# Antibody Fv mutants against a RusA family endodeoxyribonuclease

The target was a RusA family crossover junction endodeoxyribonuclease from Bacteroidota.

Target sequence: MLTETIYGVIPSKSNSYTVGRVNGHPCIVKSNEMKRYERSFIKQCTIYKNRNISTPFRLIVDVYYPDSTHDLDNSLKGLLDNLQYCGAISNDNLCVEIVARRHYDRYEPRVQFCIEELNEQKQLFY

Starting Fv, with the heavy (HC) and light (LC) variable domains each numbered sequentially: VH: QVQLVESGPGLVQPSQSLSITCTVSGFSLDYHSVHWVRQSPGKGLEWLGVINFEGGTEYNAAFISRLSITKDNSKSQVFFKMNSLQPNDTAVYYCDRMGYGPTKESYWGQGTLVTVSA VL: DVLMTQSPLSLPVSLGDQASISCRSSQTVMDPGGVYFLEWYLQKPGQSPKLLIYKASNRAYGVPDRFSGSGSGTDFTLKISRVEAEDLGVYYCFQPLHEPLTFGGGTKLEIK

Modelled complex:
Amino acid sequence: MLTETIYGVIPSKSNSYTVGRVNGHPCIVKSNEMKRYERSFIKQCTIYKNRNISTPFRLIVDVYYPDSTHDLDNSLKGLLDNLQYCGAISNDNLCVEIVARRHYDRYEPRVQFCIEELNEQKQLFY
Amino acid sequence: QVQLVESGPGLVQPSQSLSITCTVSGFSLDYHSVHWVRQSPGKGLEWLGVINFEGGTEYNAAFISRLSITKDNSKSQVFFKMNSLQPNDTAVYYCDRMGYGPTKESYWGQGTLVTVSA
Amino acid sequence: DVLMTQSPLSLPVSLGDQASISCRSSQTVMDPGGVYFLEWYLQKPGQSPKLLIYKASNRAYGVPDRFSGSGSGTDFTLKISRVEAEDLGVYYCFQPLHEPLTFGGGTKLEIK
Repeated sequence: MLTETIYGVIPSKSNSYTVGRVNGHPCIVKSNEMKRYERSFIKQCTIYKNRNISTPFRLIVDVYYPDSTHDLDNSLKGLLDNLQYCGAISNDNLCVEIVARRHYDRYEPRVQFCIEELNEQKQLFY
Repeated sequence: QVQLVESGPGLVQPSQSLSITCTVSGFSLDYHSVHWVRQSPGKGLEWLGVINFEGGTEYNAAFISRLSITKDNSKSQVFFKMNSLQPNDTAVYYCDRMGYGPTKESYWGQGTLVTVSA
Repeated sequence: DVLMTQSPLSLPVSLGDQASISCRSSQTVMDPGGVYFLEWYLQKPGQSPKLLIYKASNRAYGVPDRFSGSGSGTDFTLKISRVEAEDLGVYYCFQPLHEPLTFGGGTKLEIK
């Protein structure tokens, strides 16, 4: 399995969305922090970009935070959204398993991940 | 390949300023922090400070009053400046990339000797 | 500051011997996840330091398996199972968790 590395601090769930307005109505939109992270993500992603994985898959991920104030689960939605945004996966609802670990790295915060496609073993023959 | 190269003056007079340029290749300063370390016979290896990928700096408190680290990402250069040098600042000065993680690789420059005349 | 104390300062050996170098930190170097941020470097004459061990026990890329790191609490050990001529130099422990980042004083490995 090939491992992708994306440098930068992945925004928390609470910092990924904010209240904005669409046609004069309040709604939930991406924060400026998340928009900046997305642009950096698509620029850095080379291995999985545009692979359009359309099968059920397992995501194996290590998240390196710059300090201990970050919760691992708060980053997972943002990661899946970025995988869809950069064309690595067709839809995040195909993710059937996440294996995630939190790490500490003040000087190189990053996400390291690989995607394992889960296929049927073998068709029966008549 | 990852490489860091320090370029400095060699000899500095007492009370003068030291400027060292670290030129990097094989990686982007947009995504990696660069640390500065010096090595002297009397004090061994001393961490001096870091400039992070976003341009923020942290300095060892023993040097914070006279140390400044800056960079120019487009030139792949990091700039180290230390004021008010004294003979006990004589050392080899390194810039380095202290990588962490599952495939940890540590990259140090070859160092530049700075001598402060007695 | 976290003080890193190494012993011995000088370690004379014969080629083929086992060598053992100790490092003690004045505070824990464990992060909240239970990972020890403790590294070992070798500096050969005329060279910059080279990483041998990170996270107390993980060998860096290309480091022979005769090098092993261990430890718990504040006490850490680097072992070399069979010393070879290319292993000679000064060994440093290092903690990259607490600023200022700090090195041990070094242990010179040399041939008797």

All structures and outcomes here were computed, and none reflects a measured affinity.

## The light-chain CDR1 loop

LC p.Gly33Phe improved predicted binding. Glycine had made no lasting contact, whereas phenylalanine lay against target Tyr65 and the strand residues Arg102, His103 and Tyr104. The ring probably covered surface that glycine left bare, outweighing losses that included the salt bridge from HC Arg97 to target Glu108. This mutant became the baseline.

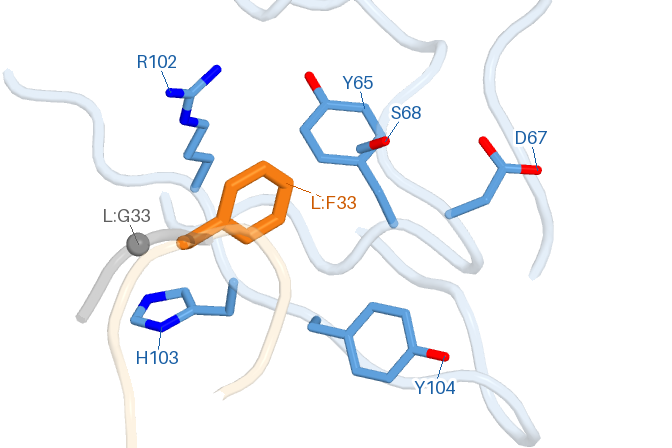
LC p.Gly33Phe beside target Tyr65, Arg102, His103 and Tyr104, with the old side chain in gray, the new one in orange and target residues in blue. Throughout, dashed lines are the polar contacts of just the one model drawn; the description keeps to bonds found in a majority of the models.

With LC p.Phe33Ala, computed binding went down sharply. Alanine kept none of the ring's contacts, and neighboring LC Pro32 lost target Tyr104. A methyl group was apparently too short to reach the strand, and phenylalanine was retained.

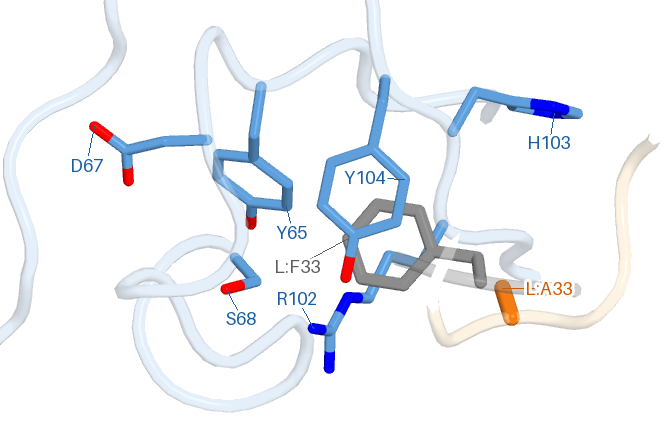
LC p.Phe33Ala with target Tyr65, Arg102, His103 and Tyr104.

## The heavy-chain loops near target Tyr107 and Glu108

HC p.His32Ile/p.Ser33Phe/p.Val50Met was a much poorer predicted binder and could not be placed reliably on the target. In the baseline, HC His32 hydrogen-bonded to target Glu108, HC Ser33 bonded to the backbone of target Tyr107, and HC Val50 rested against that tyrosine. Losing polar side chains while adding bulk may have disrupted this fit, although no single mutation could be blamed.

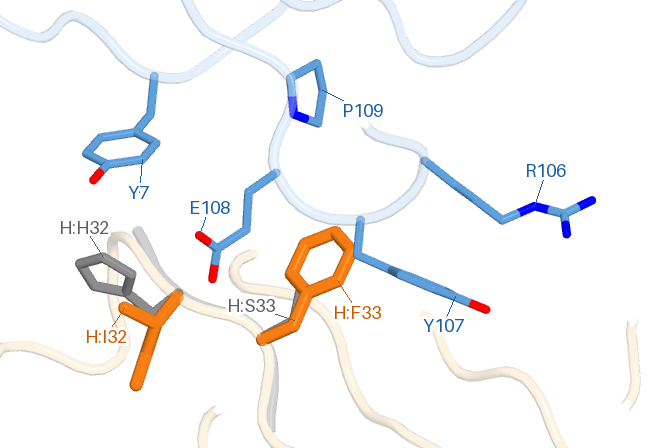
HC p.Ser33Phe and p.His32Ile, laid onto the baseline pose, near target Tyr7, Tyr107 and Glu108.

Predicted affinity decreased with HC p.Phe53Tyr and LC p.Leu101Val. The CDR2 ring at HC 53 kept target Pro109 but lost Glu108, while either residue at LC 101, in CDR3, only grazed target Tyr107. LC Phe33 also lost target Tyr65. Reduced packing may explain the decline, but the mutations were not separated.

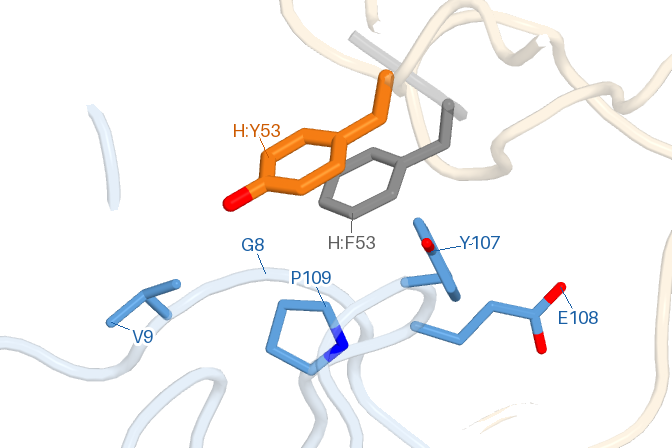
HC p.Phe53Tyr near target Tyr107, Glu108 and Pro109.

HC p.Gly99Arg, in CDR3, was predicted to bind worse. Glycine had only brushed target Glu108, and arginine formed no stable contact despite its complementary charge. HC Tyr100 gained packing, but HC Ser33 lost a backbone hydrogen bond to Glu108 and LC Pro32 lost target Ser68 and Tyr104, suggesting that the long side chain shifted the fit.

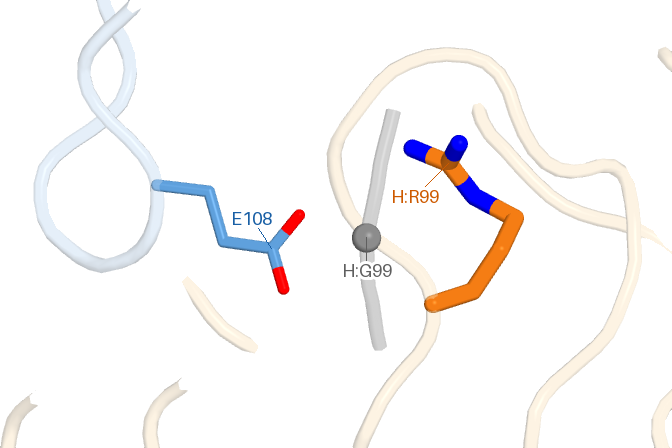
HC p.Gly99Arg beside target Glu108.

## The CDR1 loops and their surroundings

LC p.Phe33Leu reduced predicted binding. Leucine still reached target Arg102 and His103, but no longer Tyr65 or Tyr104, and a restored HC Arg97 salt bridge did not compensate. Hydrophobicity alone seemed insufficient here without the breadth of a flat ring.

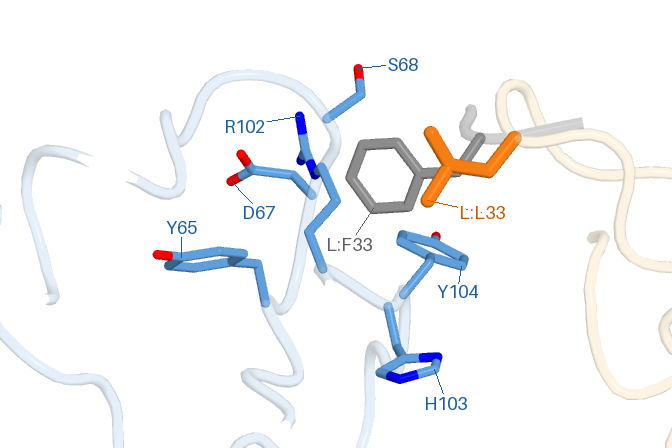
LC p.Phe33Leu with target Tyr65, Arg102, His103 and Tyr104.

Computed binding fell steeply for HC p.Tyr31Val/p.Gly99Leu with LC p.Asp31Leu, and no dependable binding pose emerged. HC Tyr31 had lain against target Tyr7 and the helix residue Gln44, and LC Asp31 against target Tyr104. Shrinking the tyrosine, removing the aspartate's charge or crowding CDR3 could each have contributed.

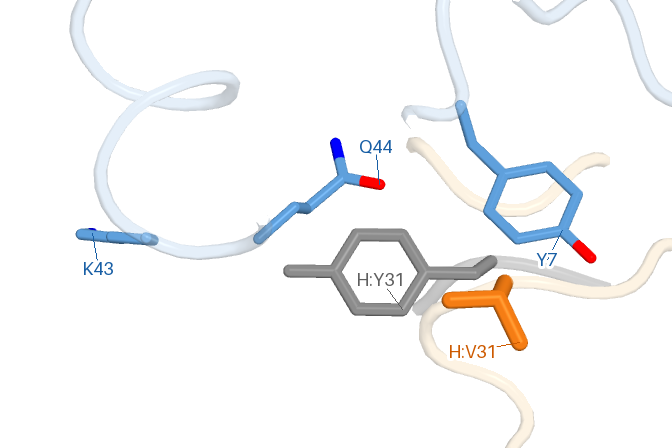
HC p.Tyr31Val near target Tyr7, Lys43 and Gln44.

## Heavy-chain CDR2, CDR3 and adjoining loops

Predicted affinity increased with HC p.Asn52Tyr/p.Tyr100Ser. Asn52 had scarcely reached target Tyr107, whereas tyrosine packed against both Arg106 and Tyr107. At HC 100, a loosely contacting ring gave way to a serine that hydrogen-bonded to target Asp105 and, through backbone, to Arg110. HC Ser33 also gained a backbone-to-backbone bond with Tyr107. Better packing and better polar pairing were both plausible causes, and the pair entered the baseline together.

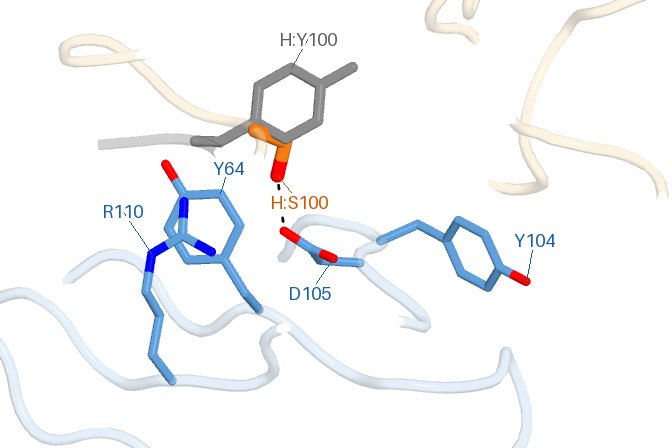
HC p.Tyr100Ser with target Tyr64, Tyr104, Asp105 and Arg110.

The conservative mutation HC p.Glu54Asp gave a poorer predicted binder. Neither acidic residue held a persistent contact with the target, so the contacts did not explain this result.

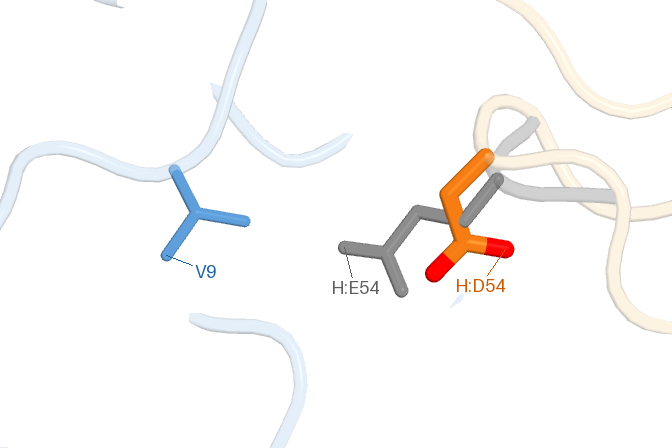
HC p.Glu54Asp near target Val9.

Computed binding went up with HC p.Tyr31Phe/p.Phe53Tyr and LC p.Phe37Leu. HC Phe31 kept target Tyr7 and Gln44 while giving up the tyrosine's hydrogen bond to Ser40. HC Tyr53 kept target Pro109 but lost Val9, and LC Leu37 preserved the packing on target Tyr104. Elsewhere, LC Lys55 gained a hydrogen bond to target His103. The contacts singled out no cause, and HC p.Phe53Tyr had earlier appeared in a poorer predicted binder. All three mutations were carried forward.

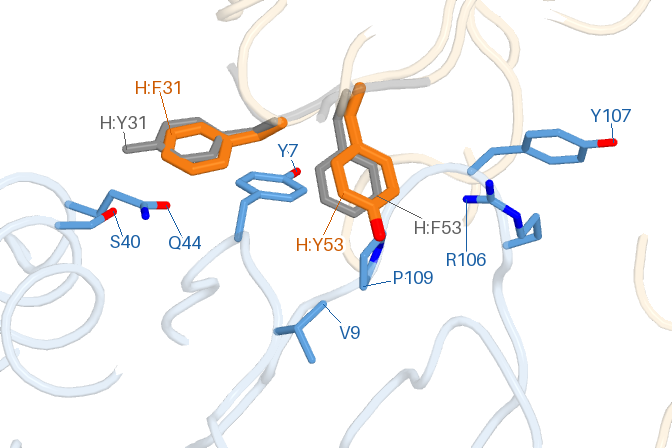
HC p.Tyr31Phe and p.Phe53Tyr with target Tyr7, Val9, Ser40, Gln44 and Pro109.

HC p.Met98Leu left predicted binding essentially unchanged. Methionine had only skimmed target Tyr107 and Glu108, and leucine made no sustained contact, consistent with a peripheral role for this CDR3 side chain. The baseline kept methionine.

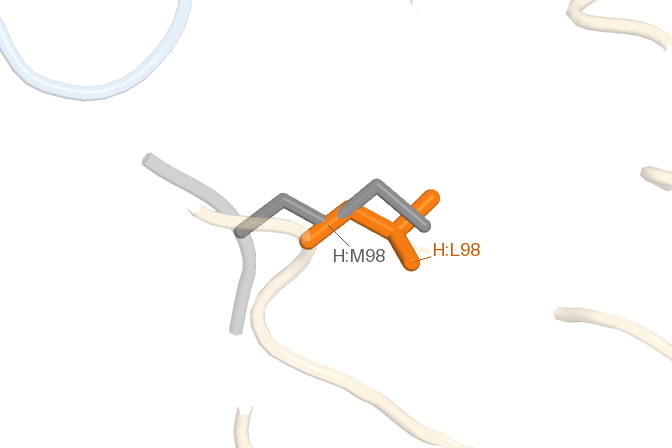
HC p.Met98Leu, with no target residue close enough to be drawn.

## Both chains along the target's Arg102–Pro109 segment

HC p.Tyr53Phe with LC p.Phe33Met/p.Leu101Asp was predicted to bind far worse, and its position on the target was uncertain. The mutant removed a hydroxyl from the ring beside target Pro109, replaced the LC Phe33 ring with a flexible chain, and put a charge where LC Leu101 had packed on target Tyr107. The LC mutations were chemically the more drastic, but neither was tested alone.

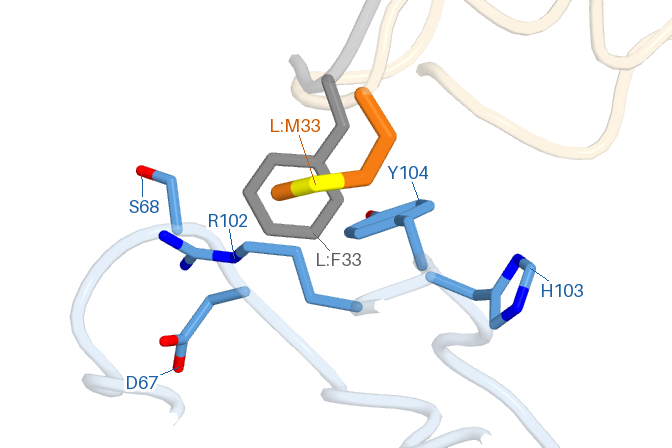
LC p.Phe33Met near target Ser68, Arg102, His103 and Tyr104.

Predicted binding was reduced by HC p.Tyr53Met with LC p.Lys55Gln/p.Leu97Met. The methionines preserved packing on target Pro109 and Tyr104, respectively, but glutamine lost the lysine's hydrogen bond to target His103, perhaps because it is shorter. Target Arg106 also exchanged the salt bridge it made with HC Glu54 in this baseline for one with LC Glu99. The individual effects remained unresolved.

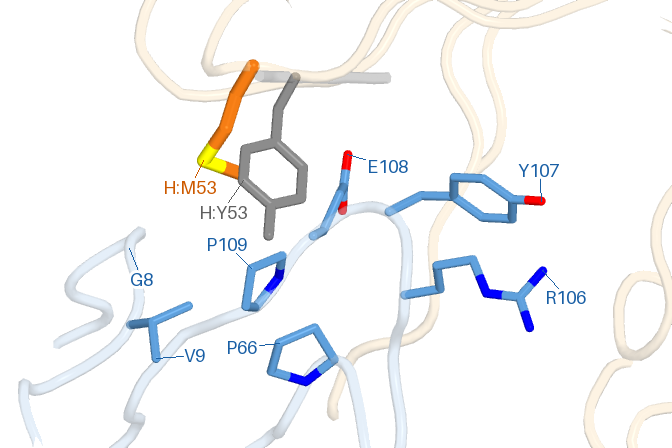
HC p.Tyr53Met near target Val9, Tyr107 and Pro109.

HC p.Ser33Thr with LC p.Phe33Val lowered predicted affinity. Threonine kept the side-chain hydrogen bond to the backbone of target Tyr107 but lost the backbone-to-backbone one. Valine reached target Arg102 and His103 while missing Ser68 and Tyr104, and LC Lys55 lost its bond to His103. The smaller footprint resembled that of leucine at LC 33, although threonine's extra methyl group may also have mattered.

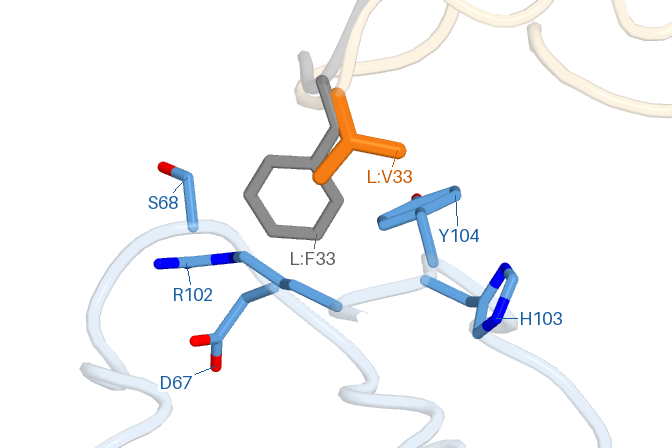
LC p.Phe33Val with target Ser68, Arg102, His103 and Tyr104.

A large drop in computed binding followed HC p.Ser33Ala/p.Tyr52Asn with LC p.Leu97Glu. Alanine still touched target Tyr107 but made none of serine's hydrogen bonds, and asparagine lost the tyrosine's packing on target Arg106 and Tyr107. LC Glu97 traded packing on target Tyr104 for a backbone hydrogen bond to Arg106. The salt bridges from HC Glu54 and Arg97 also disappeared, though LC Glu99 gained one. Together, these changes probably loosened the hold on the target loop.

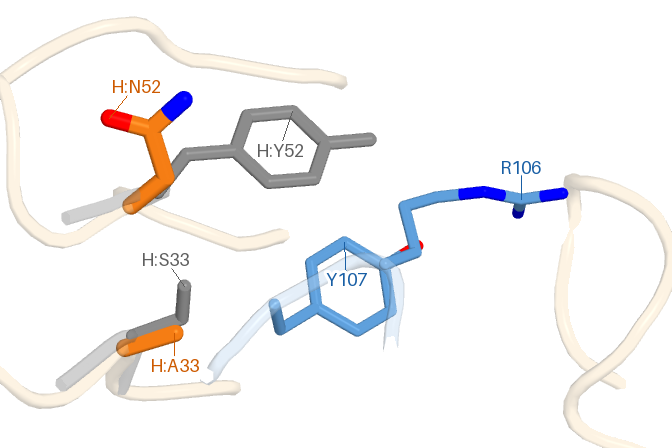
HC p.Ser33Ala and p.Tyr52Asn beside target Arg106 and Tyr107.

Predicted affinity stayed about level with HC p.Glu54Asp/p.Gly101Asp. The shorter HC Asp54 lost the salt bridge to target Arg106, which paired with LC Glu99 instead. HC Gly101 had made only glancing contact with target Arg110, whereas aspartate packed on Tyr64 and formed a backbone hydrogen bond with Gln112. Gains and losses may have cancelled, and the baseline was kept.

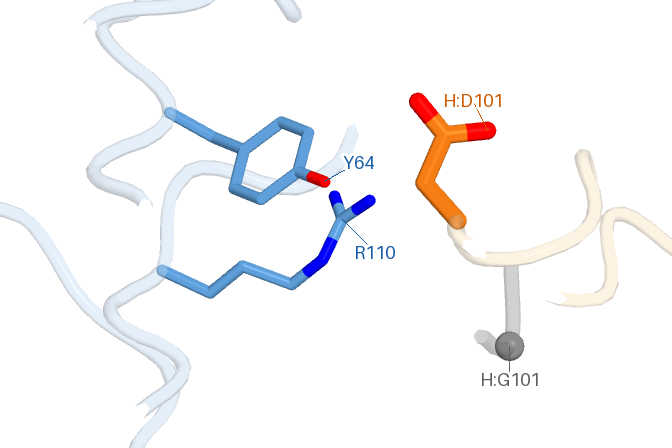
HC p.Gly101Asp near target Tyr64 and Arg110, with the baseline binder laid onto the mutant's pose.

HC p.Tyr52Glu/p.Tyr53Phe/p.Gly99Pro was a far poorer predicted binder, for which modelling settled on no trustworthy pose. Glutamate replaced the ring that had covered target Arg106 and Tyr107, phenylalanine removed the hydroxyl near target Pro109, and proline restricted a flexible CDR3 position. Lost packing and backbone strain were possible explanations, but could not be distinguished.

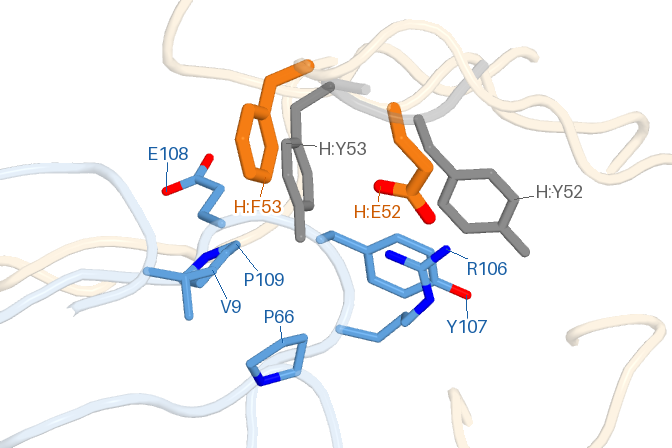
HC p.Tyr53Phe and p.Tyr52Glu, laid onto the baseline pose, near target Arg106, Tyr107 and Pro109.

## The complete interface

The best design carried HC p.Tyr31Phe/p.Asn52Tyr/p.Phe53Tyr/p.Tyr100Ser and LC p.Gly33Phe/p.Phe37Leu. It was predicted to bind far better than the starting Fv, with a confidently modelled interface.

Final sequences: VH: QVQLVESGPGLVQPSQSLSITCTVSGFSLDFHSVHWVRQSPGKGLEWLGVIYYEGGTEYNAAFISRLSITKDNSKSQVFFKMNSLQPNDTAVYYCDRMGSGPTKESYWGQGTLVTVSA VL: DVLMTQSPLSLPVSLGDQASISCRSSQTVMDPFGVYLLEWYLQKPGQSPKLLIYKASNRAYGVPDRFSGSGSGTDFTLKISRVEAEDLGVYYCFQPLHEPLTFGGGTKLEIK

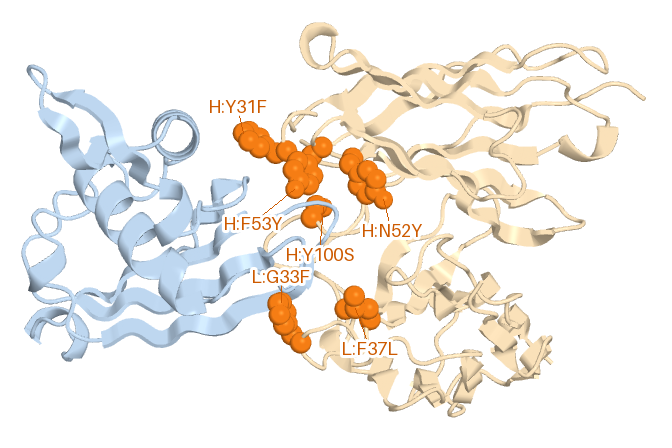
The whole final complex, with the target in pale blue, the binder in pale orange and side chains that differ from the start as orange spheres.

The predictions favored a binder that covered the target's Arg102–Tyr104 strand and enclosed the following loop. The clearest preference was for a broad aromatic side chain at LC 33, where phenylalanine outperformed glycine, alanine and leucine in single-mutation comparisons. LC Asp31, Pro32, Leu37 and Leu97 completed the packing on target Tyr104, and LC Lys55 hydrogen-bonded to His103.

At target Tyr107, the favored arrangement combined a small hydrogen-bonding residue, HC Ser33, with an aromatic HC Tyr52 and packing from HC His35, HC Val50 and LC Leu101. Target Glu108 was met by HC His32 and Arg97, and target Arg106 by an acidic side chain, HC Glu54. Rings at HC 31 and 53 covered target Tyr7, Gln44 and Pro109. Serine was retained at HC 100, although its hydrogen bonds were not among the final model's contacts. These preferences were less certain, since they rested mostly on combined mutations or modelled contacts.

The predictions argued against smaller aliphatic residues at LC 33 and against replacing HC Gly99. With the same caution about combined mutations, they also disfavored enlarging HC Ser33 or removing its hydroxyl, and introducing acidic residues at the packing positions HC 52, LC 97 and LC 101.